Client: Which surface of the target does my binder cover? The target is a YCII-related domain-containing protein from Actinoplanes auranticolor, and the binder is a 93-residue minibinder.

Target: MKFMLLIYSSTEAGDARSWPEQDQRSKGRAALVEELFDSGEYVDGNMLASLDRSRTVQVDARSATDGPYLEAEGYLAGYDVVDCENLHRAEAIAARLSDATSCVVEIRPIMHFGSDLVTGV

Starting binder: PEGETPEEREEREERKEERKLRRDQWLFRHFAADFMQWLERYLKKHPELAEATRPPPEAVKPILQEIKVRLAERGVDVDLSAVENEIYAIIAQ

Structure prediction before any mutation:
């Protein structure tokens, strides 16, 4: 089953990080991802550019608008996609990712072809 | 893996090598993106340095060397020219 792990950071925490602090978190995420490569559970993942480089396009809009669609106290800083046995395994991975990055991790199951449509949701 | 045929062993070793290569490429991209994210924040705090819409090669080469050192500490060997092209592609975004 595939899950998207959305990494949310606070604006204050992200802006206050020194290079040594950011480097330590970067190494922590890398160590987890190396283990997931070894187990065959890692699909892909990236860190996202800063929010002020984002653009929003809405239905029937003629042009994109600057900035994110939703404004919040935190921001989406990155993501990882994993392919693992079940939600409990995804939660265990997300807990380690949250600990390594000091970020909040939201787990989003990725739609499997026909699975959600078959259940009539 | 007792009872494994020579062909099965060869295939298993090939998959292991392919997985290691993908991991090494991911690690390179990860640390490159991490440096670039930090550098972008640094340049926002130092607007006197942001006149260059593209960092000159002299600013990029020290970053490349640090990335190469960190990857070498993990047993990863990468082509610096491919690394350089990826970093400039990230910066140009």
């Amino acid at each position: 089953m595939k899950f998207m792990l959305l990494i949310y950071s606070s604006t204050e925490a992200g802006d206050a990080r020194s290079w040594p602090e950011q480097d330590q978190r970067s190494k922590g995420r890398a160590a987890l991802v190396e283990e997931l490569f070894d187990s065959g559970e890692y699909v892909d993942g990236n860190m996202l550019a800063s929010l002020d480089r984002s653009r929003t396009v809405q239905v029937d809009a003629r042009s994109a608008t600057d900035g994110p669609y939703l404004e919040a106290e935190g921001y989406l800083a990155g993501y990882d996609v994993v392919d693992c046995e079940n939600l409990h395994r995804a939660e265990a991975i997300a807990a380690r990712l949250s600990d390594a990055t000091s970020c909040v991790v939201e787990i989003r199951p990725i739609m499997h072809f026909g699975s959600d449509l078959v259940t009539g949701v | 893996p007792e009872g494994e045929t020579p062909e099965e062993r060869e295939e298993r070793e090939e998959r292991k090598e392919e997985r290691k290569l993908r991991r090494d490429q991911w690690l390179f991209r990860h640390f490159a993106a991490d440096f670039m994210q930090w550098l972008e924040r640094y340049l926002k705090k130092h607007p006197e340095l942001a006149e260059a819409t593209r960092p000159p090669p002299e600013a990029v080469k020290p970053i490349l060397q640090e990335i190469k050192v960190r990857l070498a500490e993990r047993g990863v060997d990468v082509d610096l020219s491919a690394v350089e092209n990826e970093i400039y592609a990230i910066i140009a975004q």

Consultant: The binder's first helix lies along the target's helical stretch from Trp19 to Asp38 and the neighbouring residues Tyr42 to Leu48, reaching Asp52 and Arg53. All structures and binding changes here are computed, not measured.

Client: I need a binder at least as good as the starting baseline. Does Pro56Gln + Ala59Glu + Glu84Phe clear that bar?

Consultant: Yes, it is predicted to surpass it, and becomes the baseline. None of these positions, in the second and third helices, steadily touches the target before or after. Binder Ile63 newly meets target Trp19, so the benefit may be indirect.

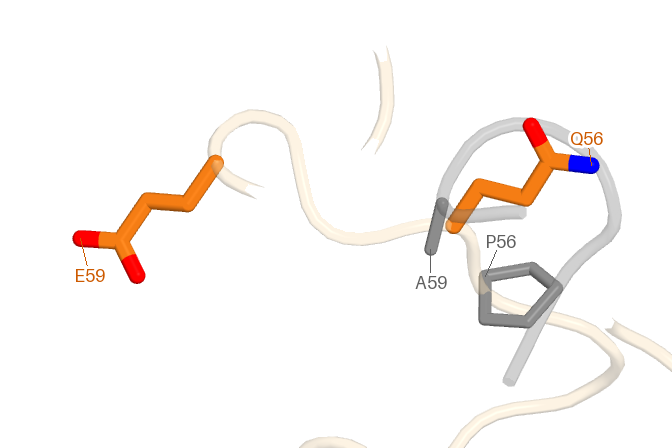
Pro56Gln and Ala59Glu, with old side chains gray and new ones orange; target residues, blue in other close-ups, are too distant to appear. Dashes in these pictures mark polar contacts in a single prediction; the text follows the consensus of the predictions, so the two can differ.

Client: Would Arg22Met + Trp26Asp + Leu27His strengthen the grip?

Consultant: No, the predicted grip is far weaker, with no reliable placement. In the baseline, binder Trp26 nestles against target Val33, Phe37 and Tyr42, while binder Arg22 and Leu27 touch target Phe37 and Glu34 respectively. A small, charged aspartate probably suits that greasy patch poorly, though the replacements aren't separated.

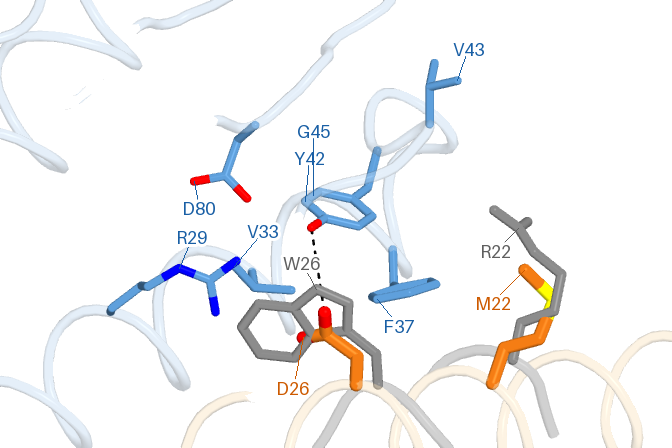
Trp26Asp and Arg22Met near target Val33, Phe37 and Tyr42.

Client: What does Lys44Gln + Arg70Ser + Arg74Tyr do to affinity?

Consultant: Nothing meaningful; predicted affinity holds steady, and the baseline stays. The replacements give up salt bridges to target Asp52, Asp23 and Glu34 respectively, although the tyrosine still leans on Glu34. Those bridges look dispensable, or new contacts compensate, such as binder Arg23 pairing with target Glu34.

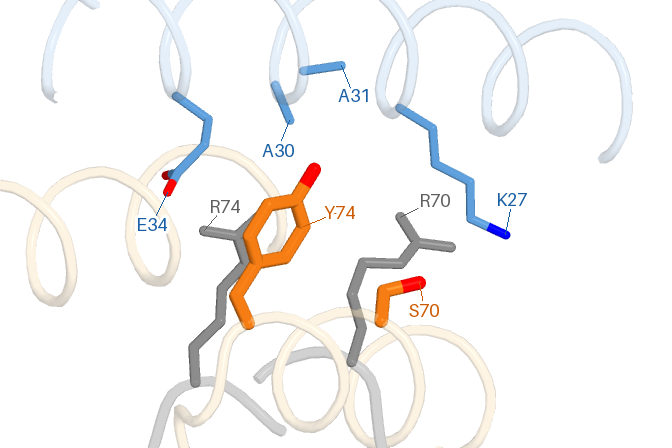
Arg74Tyr and Arg70Ser near target Lys27 and Glu34.

Client: Does Leu49Lys + Pro55Val + Gln56Pro compromise recognition?

Consultant: Yes, predicted recognition suffers. These positions, in a loop and early in the second helix, have no lasting target contact in either design. Binder Asp34 loses touch with target Met47, but the contacts offer no clear explanation.

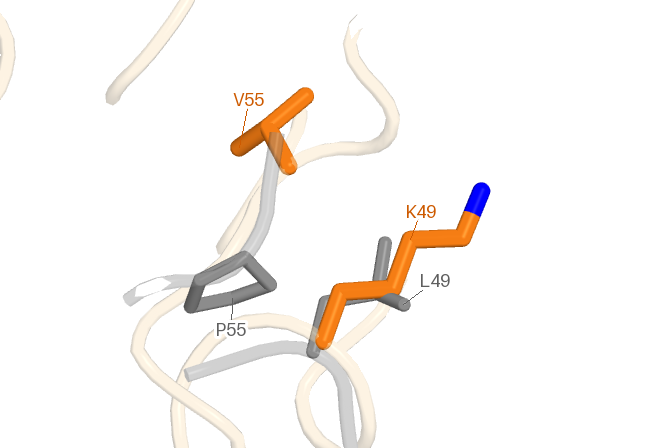
Leu49Lys and Pro55Val, with no target residue near enough to draw.

Client: Is Asp34Leu + Phe35Val + Gln37Met an upgrade or a downgrade?

Consultant: A predicted downgrade. Leucine adds contact with target Trp19 but cannot keep the aspartate's hydrogen bonds to target Gln22, and valine loses the phenylalanine's contact with Trp19. Methionine settles against target Met47, which apparently doesn't make up the difference.

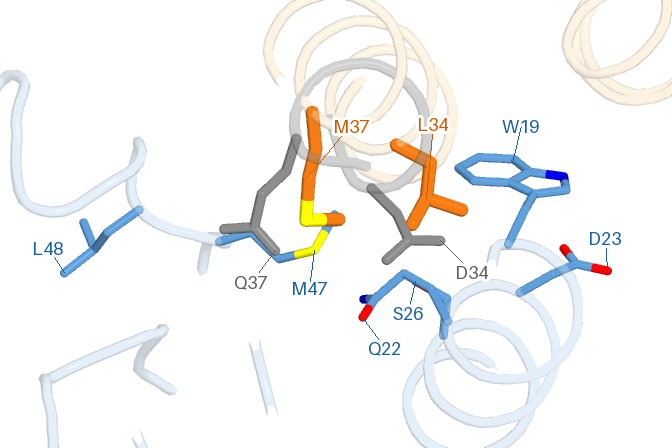
Asp34Leu and Gln37Met near target Trp19, Gln22, Ser26 and Met47.

Client: Does Leu27His + Gln37Tyr + Lys44Ala at least match the baseline?

Consultant: No, it is predicted to fall far short, and its position on the target is uncertain. Leucine's contact with target Glu34 and lysine's bridge to target Asp52 are at stake, and a bulky tyrosine replaces a glutamine that only grazes target Met47. Leu27His has now appeared in two large setbacks, though never alone.

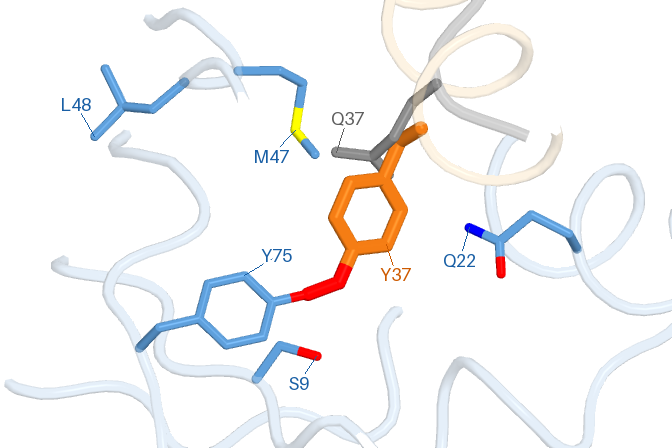
Gln37Tyr near target Gln22, Met47 and Leu48.

Client: Would Arg19Tyr + Arg22His + Glu40Leu tighten the hold?

Consultant: No, the predicted hold is much weaker, without a dependable binding geometry. In the baseline, both arginines lie by target Phe37, with binder Arg22 also hydrogen bonding to the backbone of target Val43. The glutamate sits near like-charged target Asp52. I can't tell which replacement does the damage.

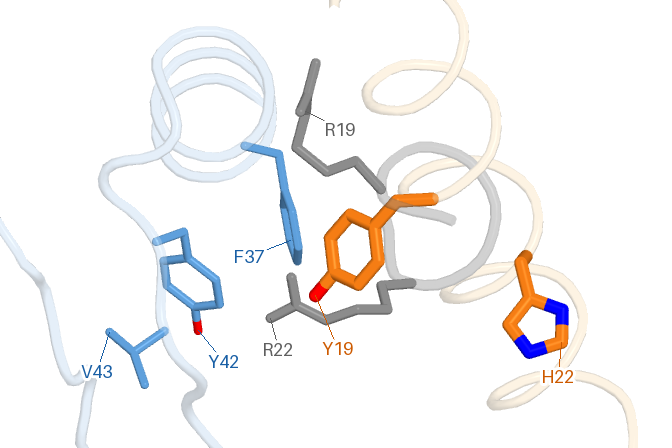
Arg19Tyr and Arg22His near target Phe37, Tyr42 and Val43, overlaid on the baseline pose.

Client: How does Phe31His + Pro57Val + Val60Phe affect affinity?

Consultant: It raises predicted affinity greatly, and this becomes the baseline. Phenylalanine at binder position 60 reaches target Trp19, which valine did not, and binder Gln56 joins it. Histidine only brushes target Ser26, Lys27 and Ala30, where the old ring rested, and binder position 57 stays clear. Covering the tryptophan's broad ring plausibly helps, but the credit belongs to the set.

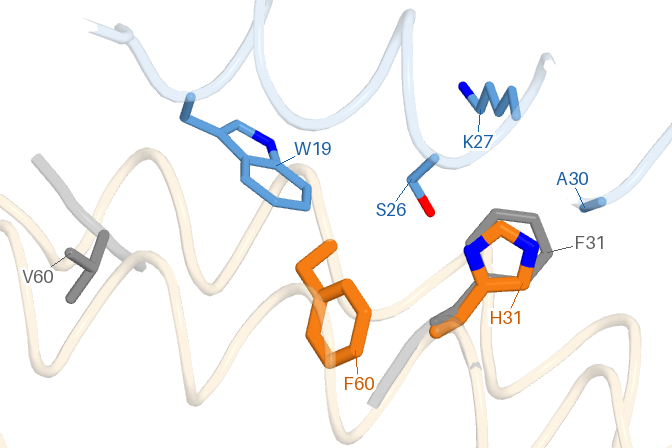
Phe31His and Val60Phe near target Trp19, Ser26, Lys27 and Ala30.

Client: Is recognition compromised by Arg22His + Arg41His + Arg70Phe?

Consultant: No, predicted recognition is essentially unaffected, and the baseline stands. Binder His22 keeps contact with target Phe37 and adds Asp44. Binder His41 loses a hydrogen bond to the backbone of target Gly14 but also avoids repulsion from target Arg17, while position 70 has little contact to lose. So Arg22His can be tolerated, at least here.

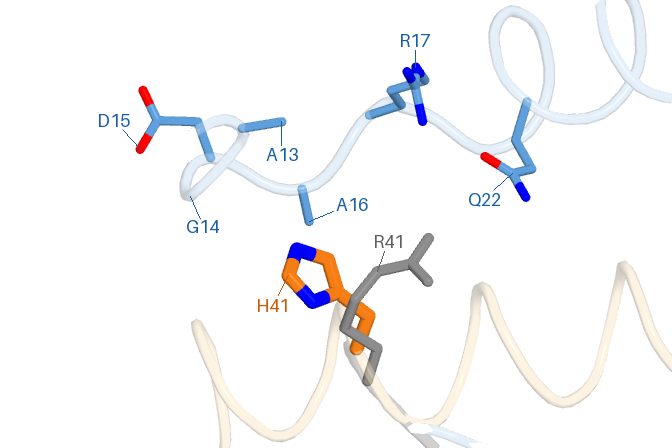
Arg41His near target Gly14, Asp15 and Arg17.

Client: Would you call Arg19Tyr + Trp26Tyr + Arg70Leu an upgrade or a downgrade?

Consultant: A large predicted downgrade. Binder Tyr26 still touches target Val33, Phe37 and Tyr42, but loses target Ala30 and the tryptophan's hydrogen bonds to target Tyr42 and Gly45. Binder Tyr19 drops a hydrogen bond to the Phe37 backbone, while position 70 changes little. An aromatic ring alone may not satisfy this patch.

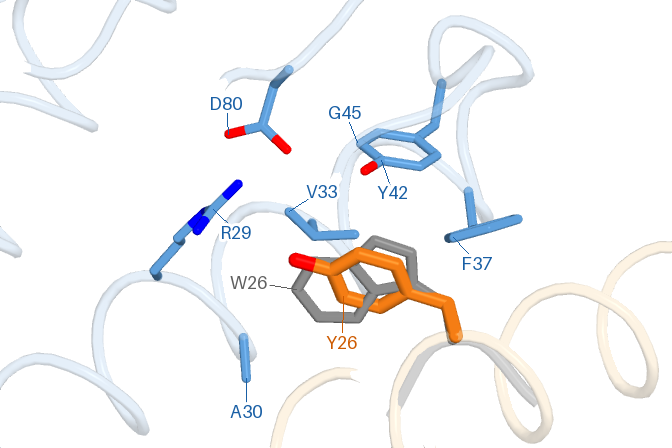
Trp26Tyr near target Ala30, Val33, Phe37, Tyr42 and Gly45.

Client: Does His31Phe + Gln56Asn + Ile63Leu clear the bar?

Consultant: No, it is expected to miss by a wide margin. Phenylalanine regains contact with target Ser26, Lys27 and Ala30, and leucine loses only glancing contacts. However, the shorter asparagine no longer reaches target Trp19, and binder Phe60 comes away too, which again suggests that covering Trp19 matters.

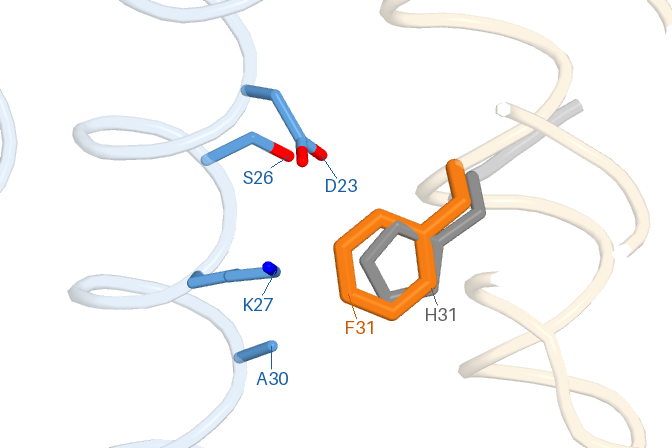
His31Phe near target Ser26, Lys27 and Ala30.

Client: Would Phe35Tyr + Arg41Lys + Lys44Met strengthen the grip?

Consultant: No, predicted binding stays roughly level, so I keep the baseline. Tyrosine preserves the aromatic contact with target Trp19. The new lysine lets go of target Gly14, and methionine gives up the bridge to target Asp52, both apparently at little cost.

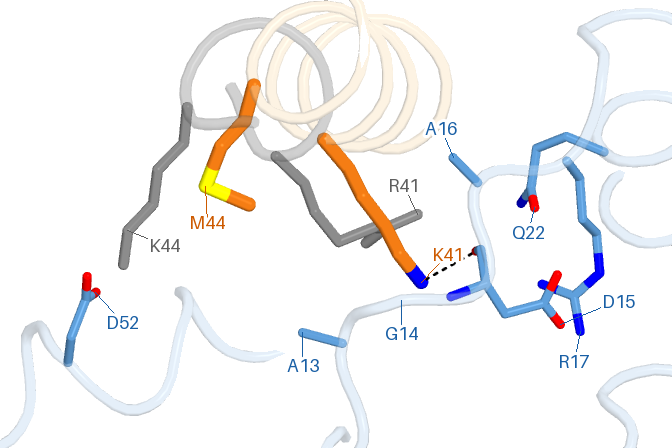
Arg41Lys and Lys44Met near target Gly14, Asp15 and Asp52.

Client: What happens to affinity with Trp26Tyr + Arg29Asn + Gln37Asn?

Consultant: Predicted affinity drops sharply. Tyrosine again lacks the hydrogen bonds to target Tyr42 and Gly45. Neutral asparagine at binder position 29 loses the salt bridge to target Asp44, and binder Asn37 keeps a bond to the backbone of target Leu48 but leaves Met47. The recurring tryptophan loss is a likely contributor.

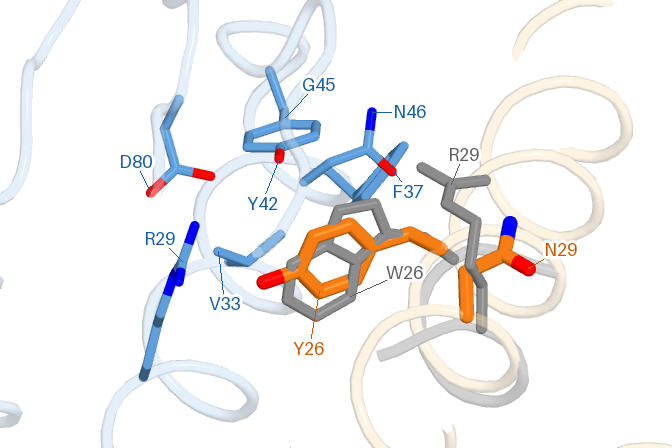
Trp26Tyr and Arg29Asn near target Phe37, Tyr42, Gly45 and Asn46.

Client: Does Gln37Asn + Glu40Lys + Val57Pro compromise recognition?

Consultant: Yes, severely in the prediction, which leaves the pose unresolved. Binder Glu40 pairs with target Arg53 in the baseline, so lysine could turn attraction into repulsion. Asparagine shortens the side chain beside target Met47, and proline may disturb the second helix.

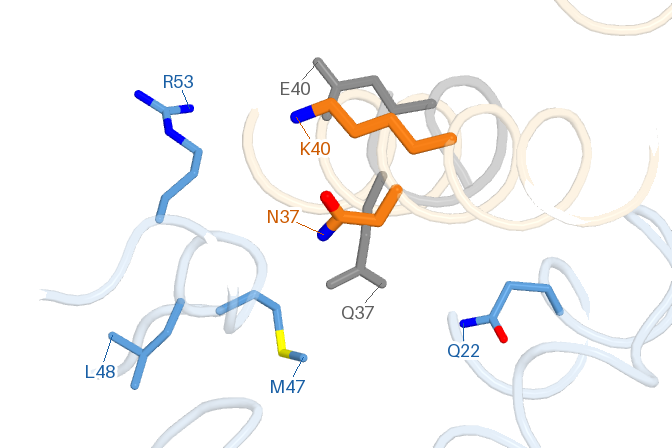
Gln37Asn and Glu40Lys near target Met47, Leu48 and Arg53.

Client: Upgrade or downgrade for Ala32Ser + Asp34Ser + Met36Lys?

Consultant: A predicted upgrade, and the new baseline. Binder Ser34 keeps hydrogen bonds to target Gln22 and Ser26 while removing a negative charge beside target Asp23, a plausible source of the gain. Binder position 32 stays out of contact, and the lysine brings a seemingly unhelpful positive charge near target Arg53.

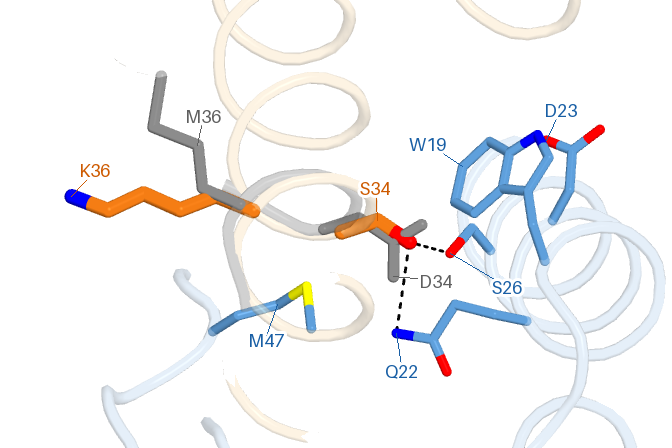
Asp34Ser and Met36Lys, with target Gln22, Asp23, Ser26 and Met47.

Client: Is Ser34Val + Trp38Arg + Glu59Ala at least as good as the baseline?

Consultant: No, it is predicted to be far worse. Valine keeps contact with target Met47 but forfeits the hydrogen bonds to target Gln22 and Ser26. Arginine gains a salt bridge to target Asp23, yet loses the tryptophan's hold on target Arg17 and Ser18. Alanine sheds only a faint contact with target Trp19 and Pro20.

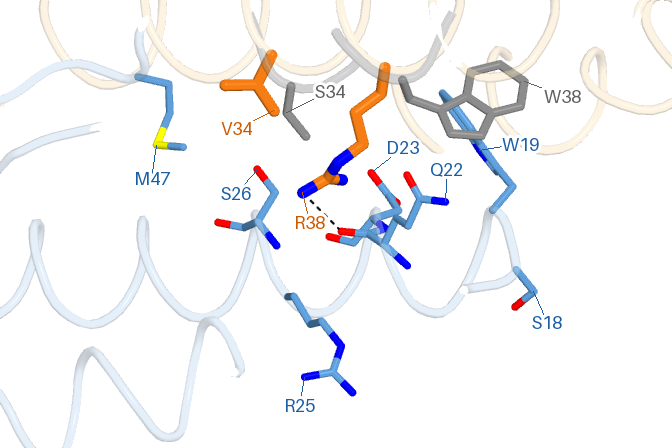
Trp38Arg and Ser34Val near target Ser18, Trp19, Gln22, Asp23 and Ser26.

Client: Would Arg23Pro + Ser34Ile + Trp38His improve the grip?

Consultant: No, predicted binding is much weaker, with no trustworthy arrangement. Proline removes the arginine that bridges to target Asp38 and may kink the first helix. Isoleucine lacks serine's hydroxyl for target Gln22 and Ser26, and histidine offers target Trp19 a smaller ring.

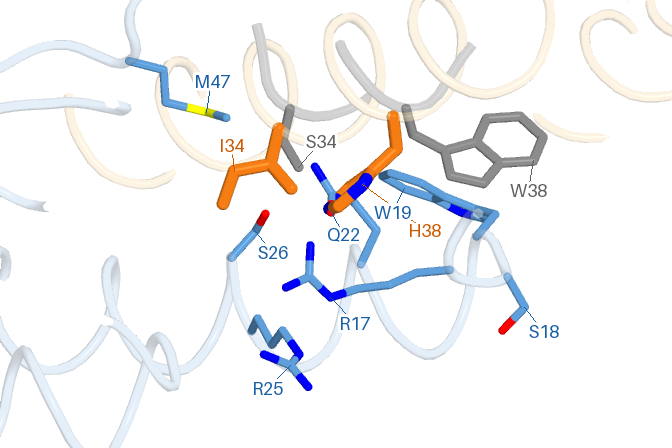
Ser34Ile and Trp38His near target Trp19, Gln22 and Ser26, overlaid on the baseline pose.

Client: Which design comes out best?

Consultant: The one carrying Pro56Gln + Ala59Glu + Glu84Phe, then Phe31His + Pro57Val + Val60Phe, then Ala32Ser + Asp34Ser + Met36Lys. It is predicted to bind far better than the start, with a confidently modelled interface.

Final binder: PEGETPEEREEREERKEERKLRRDQWLFRHHSASFKQWLERYLKKHPELAEATRPQVEEFKPILQEIKVRLAERGVDVDLSAVFNEIYAIIAQ

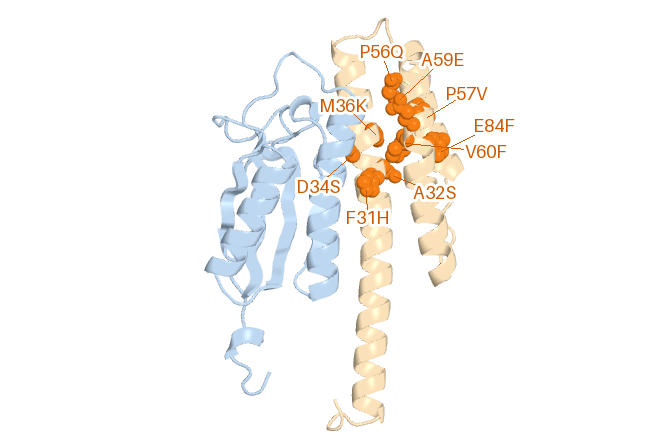
The final complex, with target pale blue, binder pale orange and side chains changed from the start as orange spheres.

Client: So what does this target want from a binder?

Consultant: The predictions favor covering two hydrophobic patches. Target Val33, Phe37 and Tyr42 suit binder Trp26, which supplies both bulk and hydrogen bonding. Target Trp19 suits aromatic side chains at binder positions 35, 38 and 60, supported by Gln56. Between the patches, binder position 34 does best with a small, neutral hydrogen bonder for target Gln22 and Ser26.

The predictions also favor keeping binder Leu27 and Gln37, and the pairings of binder Arg23, Arg29 and Glu40 with target Asp38, Asp44 and Arg53. Binder positions 41, 44, 70 and 74 appear more forgiving. Avoid replacing either interface tryptophan, putting a greasy side chain at binder position 34, or introducing proline into the contacting helices. Since replacements always come in groups, each preference remains an inference.